# Editing a minibinder against a DUF4178 domain-containing protein

The target was a DUF4178 domain-containing protein from a Candidatus Uhrbacteria bacterium, and the sequence used may represent a single domain of it.

Target sequence: MDIKTLISLEPGDSVSAFNEPLHCTGKVKIILDGGDERYWLIDEEGGMLSLAPEDDEIILFGPVDEILEPQEEVILHGNKEYEFSYEDTGISKEVAGEVMAEADDHFQFSDYESTDGRIVRIVENQNTGEISRYEGQMISEEDISEL

Starting binder, 74 residues: MRLLSIEEVEEIIERRKRFRRSMKSPDGRDVITLRIPPRNNEAIFKRKRNGESEEISREEFMRLLEEFREERAQ

Modelled complex:
């Protein structure tokens, strides 16, 4: 399923990712400070499908329920080291379904990557103080199909 | 968010790993972004000013970064 089709998904839609159902319950469109777009599709398990169309980047995240605190740009989690790789801030422009966000909320997020290709993301809604934590991996369009 | 040094930018470009950071001018009206896509690994430099984004050269990015650093140091 190509990234342009994934971007058009709405709350109530479902896809198969790695042969598992992903039921979208929420969606956030974010405009980053530099102008690039992000689409975060929240699933009913509390995970996220993160879409970055400018890079053809698709990341499949599951939720993390423990507190992750970076020390000197490193996170230790699950016997792995995750090194800082990526951060930005932005503003939500479109919000749909079951999400802890409103339009015009300010977000900050940062990614930390392990050598085996796993990714930790920490997301802060700066308007509410809510912090969400995710762990997952980059996937291809071939890994996602219609249900 | 802290400004990168020129040496840090050069190291990031040579490392060729997924990377992203946006940096603002002291008045917040000018934003420059360094990113390295996960698959291509070639650095991309962008500027957002007055709500408009454009890709810029490495040389223009470095010039703007120097200006941001000088303005912050006063």
């Amino acid at each position: 399923m190509d990234i342009k089709t994934l971007i058009s998904l709405e709350p109530g839609d479902s896809v198969s990712a790695f042969n598992e159902p992903l039921h979208c319950t929420g969606k956030v469109k974010i405009i980053l400070d530099g102008g690039d777009e992000r689409y975060w599709l929240i699933d009913e398990e509390g995970g996220m499908l993160s879409l970055a169309p400018e890079d053809d980047e698709i990341i499949l995240f599951g939720p993390v329920d423990e507190i992750l605190e970076p020390q000197e740009e490193v996170i230790l989690h699950g016997n792995k080291e995750y090194e800082f790789s990526y951060e930005d801030t932005g503003i939500s422009k479109e919000v749909a379904g079951e999400v802890m966000a409103e339009a015009d909320d300010h977000f900050q997020f940062s990614d930390y990557e392990s050598t085996d290709g796993r990714i930790v993301r920490i997301v802060e809604n700066q308007n509410t103080g809510e912090i969400s934590r995710y762990e997952g991996q980059m996937i291809s369009e071939e890994d996602i199909s219609e249900l | 968010m802290r400004l990168l040094s020129i040496e840090e930018v050069e190291e990031i470009i040579e490392r060729r790993k997924r990377f992203r950071r946006s940096m603002k001018s002291p008045d917040g009206r000018d934003v420059i972004t360094l990113r390295i896509p996960p698959r291509n690994n070639e650095a991309i430099f962008k500027r957002k000013r007055n709500g408009e984004s454009e890709e810029i050269s490495r040389e223009e990015f470095m010039r703007l970064l120097e200006e941001f650093r000088e303005e912050r140091a006063q």

The site was largely made of strands and was strongly acidic. It included the target's L32 to D36, E54 to E57 and E83 to T89, together with D111, E113 and M138.

All structures and binding outcomes here were computed, and none was measured. A script chose the edits, building each variant on the best design to that point, called the template.

## R18N, F19W and K48R

For the R18N, F19W and K48R variant, predicted affinity fell relative to the template. In the binder, loop residue R18 had formed salt bridges with target E57, D111 and E113, F19 had grazed target F84 to Y86, and K48 had hydrogen-bonded to the backbone of target D33. The variant could not be placed reliably. Losing the charge at position 18 was a plausible cause, but the edits were not separated.

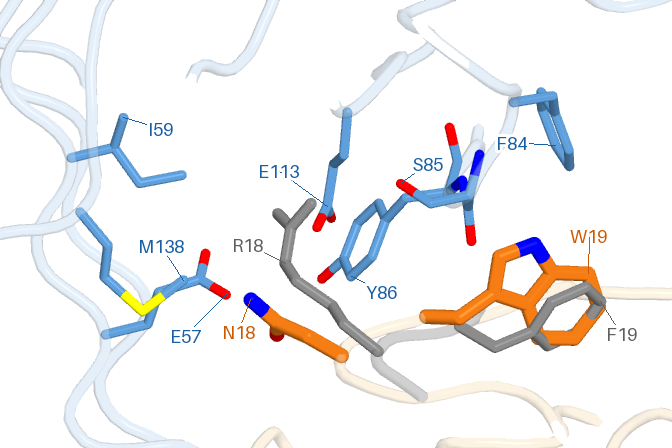
R18N and F19W overlaid on the earlier pose near target E57, Y86 and E113, with old side chains gray, new ones orange and target residues blue. Each close-up shows one of several predicted models, with close polar atoms joined by dashes; a bond that most other predictions lack is treated as absent in the text.

## R35W

The modelled grip of the R35W variant loosened sharply. R35, on the binder's second strand, had paired with target D36 and D55. Tryptophan put a bulky, uncharged ring beside these carboxylates, which probably explained why no dependable binding arrangement emerged.

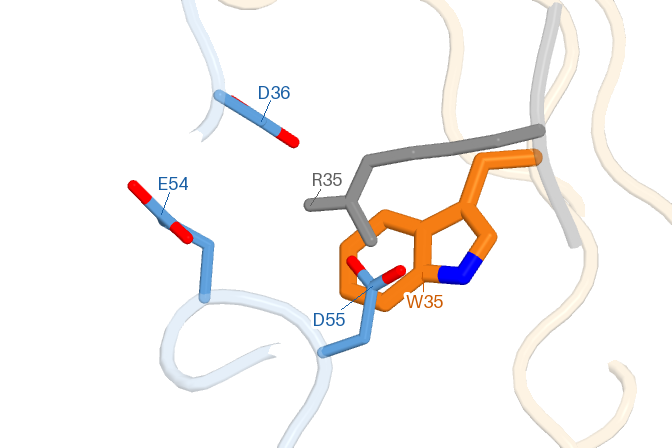
R35W with target D36, E54 and D55.

## R18W, S22Y and V31Y

The binder was changed by R18W, S22Y and V31Y, and predicted binding was impaired. Besides its salt bridges, R18 had rested against target Y86. On the binder's strands, S22 had hydrogen-bonded to target D88 and V31 had touched target D33. The new pose was uncertain, and lost charge or crowding by the aromatic rings could each have contributed.

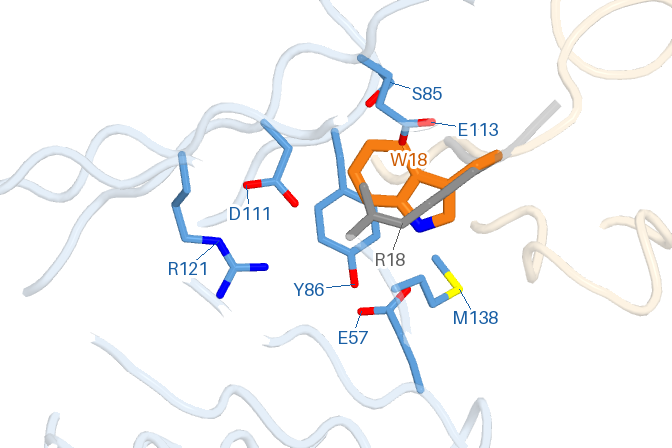
R18W overlaid on the earlier pose, with target E57, Y86, D111 and E113.

## R15Q, R18K and S53Y

The variant with R15Q, R18K and S53Y showed a large loss in computed affinity. R15, in the binder's first helix, had paired with target E83, and S53, on its fourth strand, had hydrogen-bonded to the backbone of target G34. No reliable pose resulted, even with a positive charge retained at position 18. Lysine may have been a poor substitute for arginine's broad guanidinium group, although the other edits could equally have been responsible.

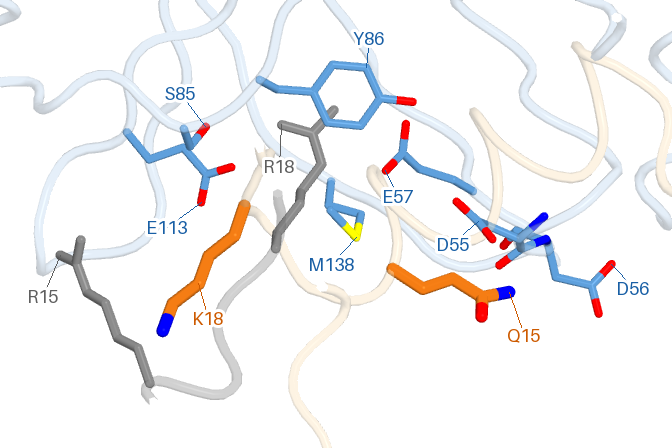
R18K and R15Q overlaid on the earlier pose, with target E57, Y86 and E113.

## K48H

With K48H swapped in, the design was predicted to be a stronger binder. On the binder's third strand, lysine had hydrogen-bonded to the backbone of target D33 and lain against G34. Histidine bonded to the backbone of target G34 instead and lay against both G34 and G35, while binder R18 gained contact with target E113. Glycines leave the backbone exposed, which may have suited a flat, polar ring. This variant became the template.

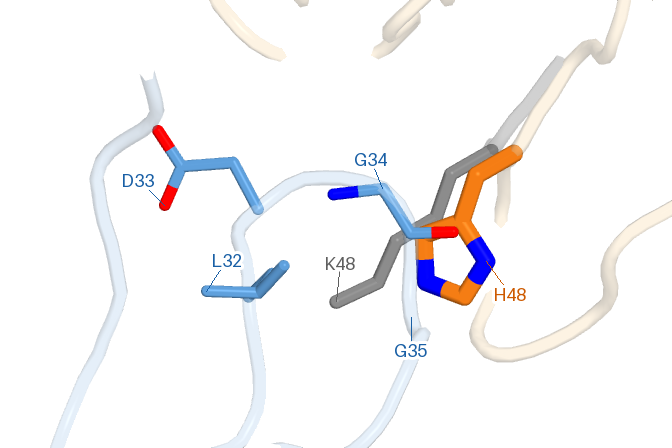
K48H with target L32, D33, G34 and G35.

## R39K

R39K left predicted binding essentially as it was. In the template, this binder loop arginine only brushed target D55 and D56. Lysine kept the charge and hydrogen-bonded to the backbone of target D56, but that brought no clear benefit, and the edit was not adopted.

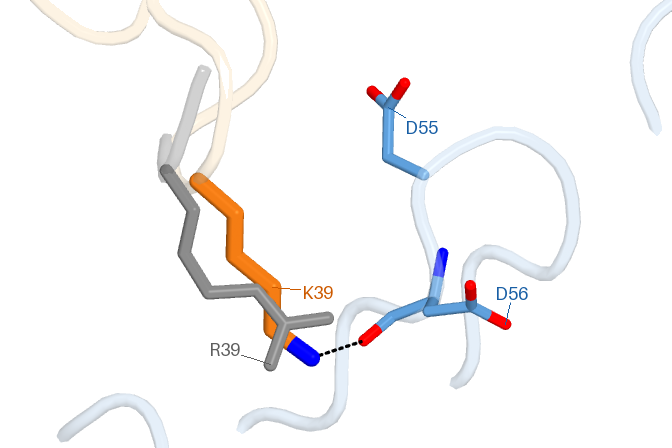
R39K with target D55 and D56.

## R20I, R21M and S53Y

For the R20I, R21M and S53Y variant, predicted affinity fell steeply. R20, on the binder's first strand, had formed salt bridges with target D36, E54 and D88, while its backbone paired with target S85 and E87. Binder R21 had paired with the E87 side chain, and S53 with the backbone of target G34. The variant had no trustworthy pose. Hydrophobic replacements probably suited this acidic surface badly, although no edit was isolated.

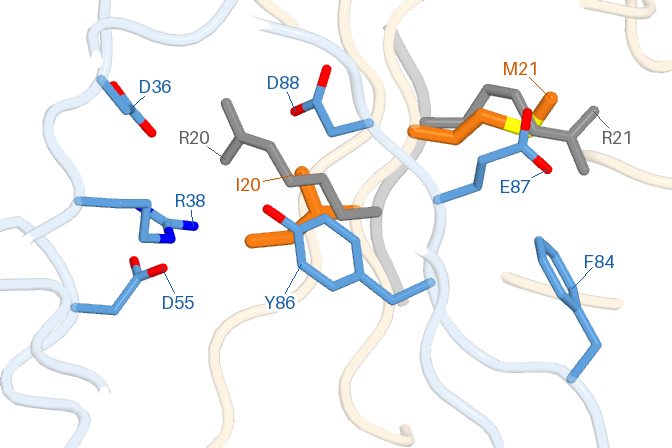
R20I and R21M with target D36, Y86, E87 and D88.

## R35Q

The modelled grip of the R35Q variant loosened greatly. Glutamine reduced the salt bridge with target D55 to a neutral hydrogen bond. Elsewhere, binder R20 lost its salt bridge to target E54 and its close fit against D88, and binder P37 lost contact with target D55. Together with R35W, this suggested that position 35 needed a positive charge, since even a polar replacement fell short.

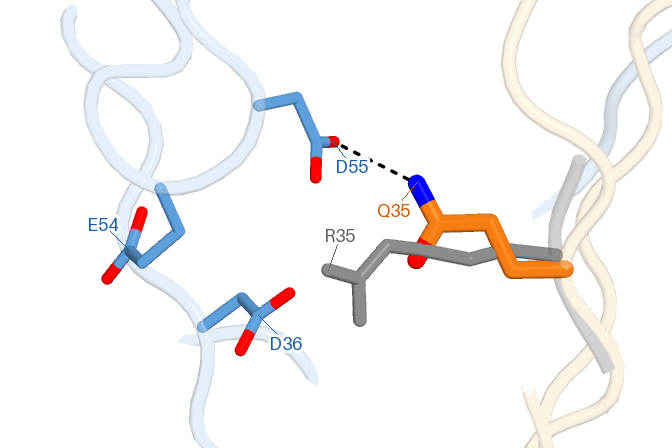
R35Q with target D36, E54 and D55.

## M1Q

The binder was changed by M1Q, with no net effect on predicted binding. The terminal methionine had lain against target E87 and D88, whereas glutamine only skimmed target T89. These contacts appeared to contribute little, and the template was retained.

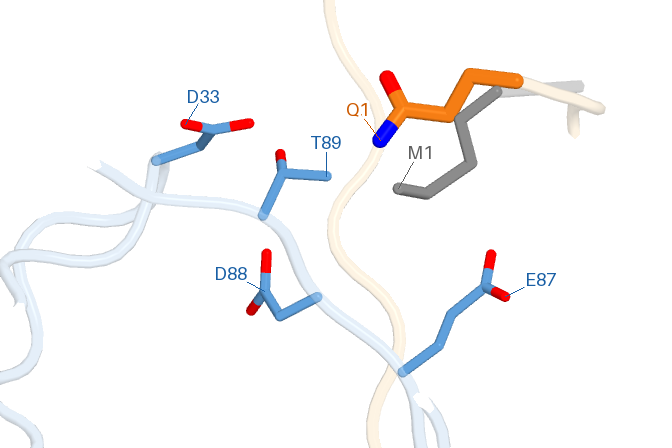
M1Q with target E87, D88 and T89.

## S25T, P38A and N40S

The variant with S25T, P38A and N40S showed a gain in computed affinity. All three were binder loop positions, and neither 25 nor 40 touched the target consistently before or after. Alanine at 38 kept proline's contact with target M138 but lost that with D55. Binder V31 and R35 settled against target G34 and D55 respectively, while K24 eased away from target D33. The loops may have adjusted favorably, but no single edit could be credited. All three entered the template.

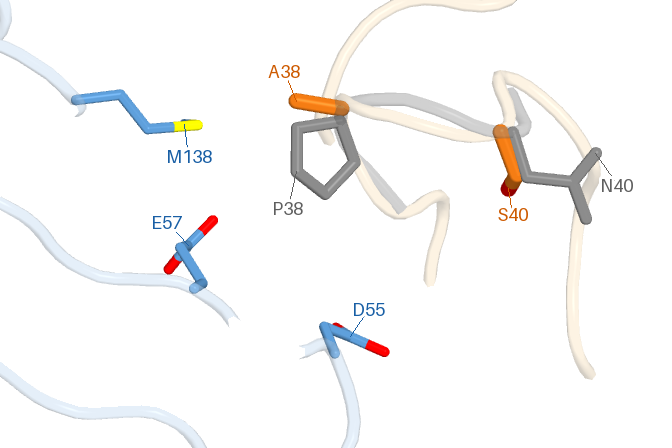
P38A and N40S with target D55, E57 and M138.

## R39K, A43P and E66R

With R39K, A43P and E66R swapped in, the design was expected to bind much like the template. Binder K39 again reached the backbone of target D56, which arginine had only brushed. Position 43, in a loop, and position 66, in the second helix, made no lasting target contact with either residue. The edits were set aside.

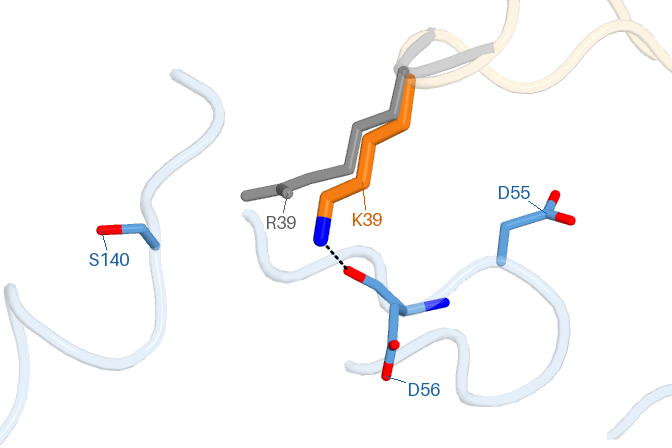
R39K with target D55, D56 and S140.

## R18T

R18T weakened predicted binding severely. Threonine was too short and lacked the charge to reproduce arginine's salt bridges with target E57, D111 and E113, and the complex could no longer be modelled with confidence. This lone edit showed that position 18 mattered in itself. Every replacement tried there, including lysine, was consistent with a need for arginine's reach and its capacity to engage several carboxylates.

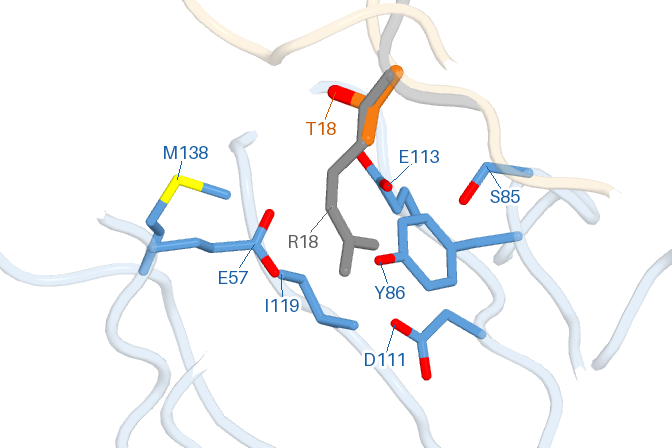
R18T overlaid on the earlier pose, with target E57, Y86, D111 and E113.

## R15K, R21K and V31G

For the R15K, R21K and V31G variant, predicted affinity fell. Binder K21 preserved the salt bridge to target E87, but K15 did not keep the one to E83, and glycine at 31 gave up contact with target D33 and G34. Binder H48 also lost its hydrogen bond to target G34, and R35 fitted less closely against D55. New contacts, including those of binder F19 with target F84 and S85, apparently did not compensate. The lost contacts pointed toward positions 15 and 31, without distinguishing them.

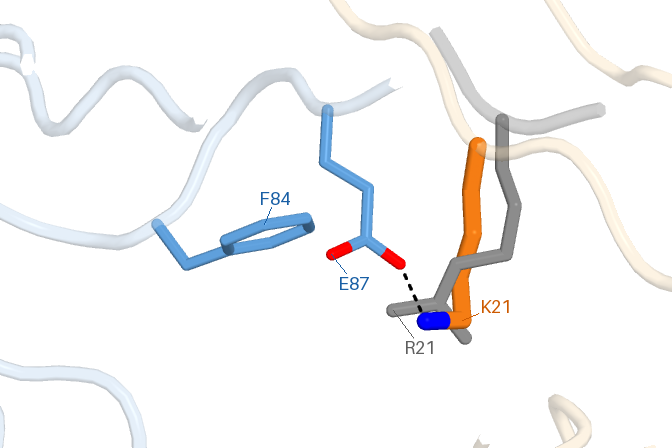
R21K with target F84 and E87.

## F19R, R20E and P37A

The modelled grip of the F19R, R20E and P37A variant loosened drastically. Binder F19 had been marginal to the interface, and P37 had rested on target D55. R20E placed a negative charge where arginine had met target D36, E54 and D88. Repulsion was a likely reason that no credible pose was found, although the other edits may have contributed.

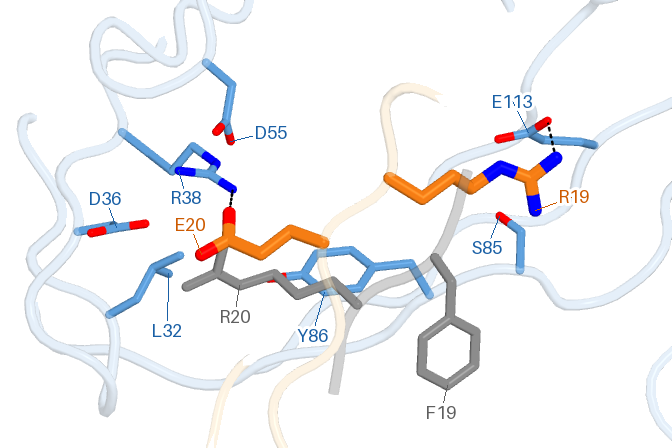
R20E and F19R with target D36, R38, D55 and Y86.

## R39K

The binder was changed by R39K alone, now on the template carrying the loop edits, and no net effect on binding was predicted. Where arginine had grazed target D56 and S140, lysine formed both a backbone hydrogen bond and a salt bridge with D56. An added salt bridge thus did not guarantee a gain, and the template stood.

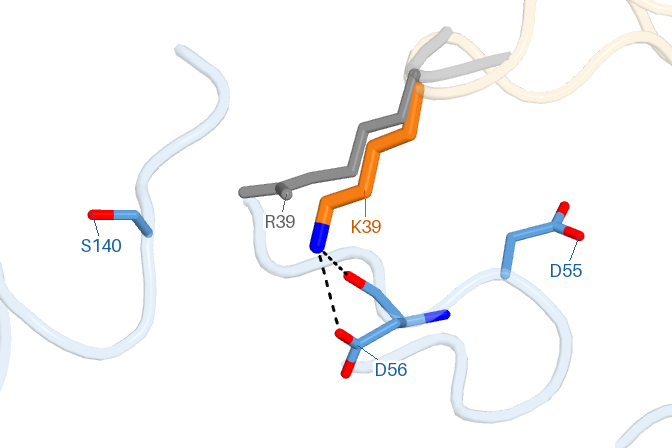
R39K with target D55, D56 and S140.

## E10D, R39K and R72Y

The variant with E10D, R39K and R72Y showed a gain in computed affinity. Binder K39 once more hydrogen-bonded to the backbone of target D56, and M1 lost contact with target E87. Positions 10 and 72, in the binder's helices, had no stable target contact before or after. Because R39K alone had been neutral, the gain presumably involved the helix edits or the combination, but the contacts did not explain it. This variant became the template.

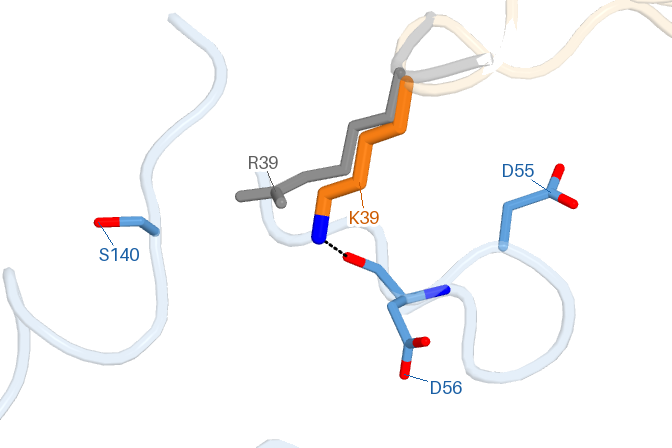
R39K with target D55, D56 and S140.

## R20Q

With R20Q swapped in, the design was predicted to be a far weaker binder. Glutamine kept the backbone pairing with target S85 and E87 and hydrogen-bonded to Y86 and D88, but the salt bridges to D36, E54 and D88 disappeared. Binder K46 also lost its bond to target G34, while R35 gained a salt bridge to target D36. Strand pairing was evidently insufficient. As with the isoleucine and glutamate variants, the loss of positive charge offered the simplest explanation.

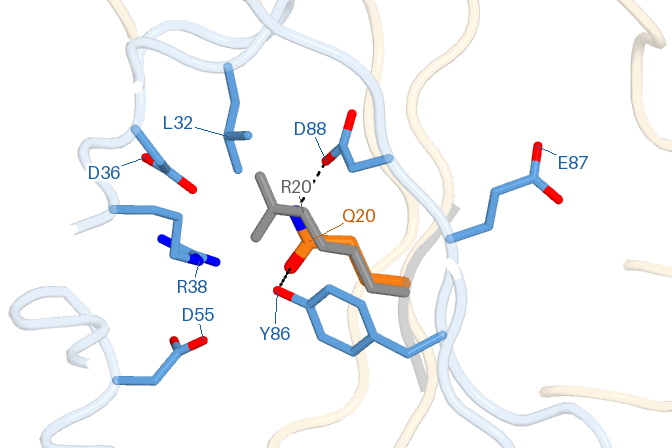
R20Q with target D36, Y86, E87 and D88.

## R15Y, F19H and V31T

R15Y, F19H and V31T together weakened predicted binding greatly. The binder adopted a different pose, in which none of the new residues held a target contact. R15's salt bridge to target E83, F19's light touch on target F84 to Y86 and V31's contact with target D33 and G34 were all gone. The shift prevented attribution to any one edit, and the template was kept.

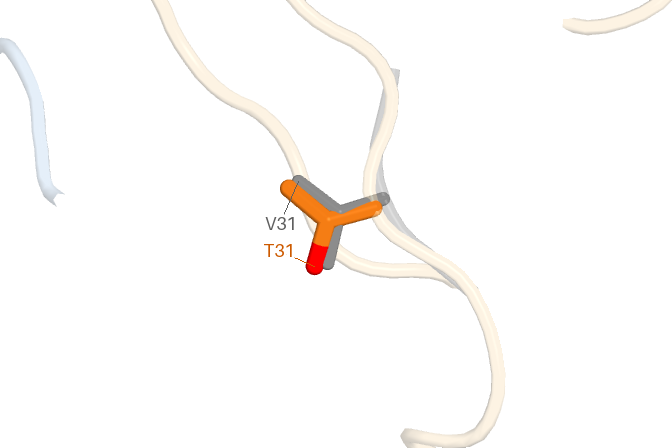
V31T, with the old binder overlaid on the new pose and no target residue near enough to be drawn.

## The final design and the target's preferences

The best design overall carried E10D, S25T, P38A, R39K, N40S, K48H and R72Y. It was predicted to bind far better than the starting design, and its interface was modelled with confidence.

Final sequence: MRLLSIEEVDEIIERRKRFRRSMKTPDGRDVITLRIPAKSNEAIFKRHRNGESEEISREEFMRLLEEFREEYAQ

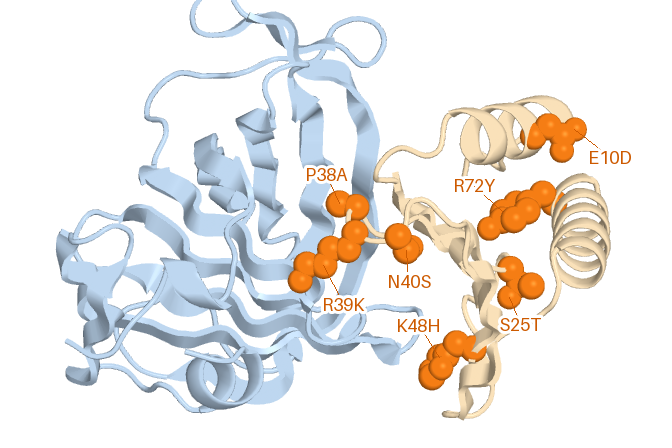
The whole final complex, with the target pale blue, the binder pale orange and side chains that differ from the start shown as orange spheres.

The predictions favored a binder that paired a strand with target S85 and E87 and presented arginines to the surrounding carboxylates. Single edits identified the key binder positions: R18 facing target E57, D111 and E113, R20 facing D36, E54 and D88, and R35 facing D55. R18 and R20 were favored despite lying near the target's own R121 and R38, respectively. Against target G34 and G35, histidine was preferred to lysine at binder position 48.

Weaker evidence, from combined edits, supported keeping binder R15 opposite target E83, a positive residue at 21 opposite target E87, valine at 31 against target D33 and G34, and small hydrogen-bonding serines at 22 and 53. Binder positions 1 and 39 tolerated the replacements tried. Above all, the predictions argued against neutralizing or reversing the charge at positions 18, 20 and 35, even with side chains that could still form hydrogen bonds.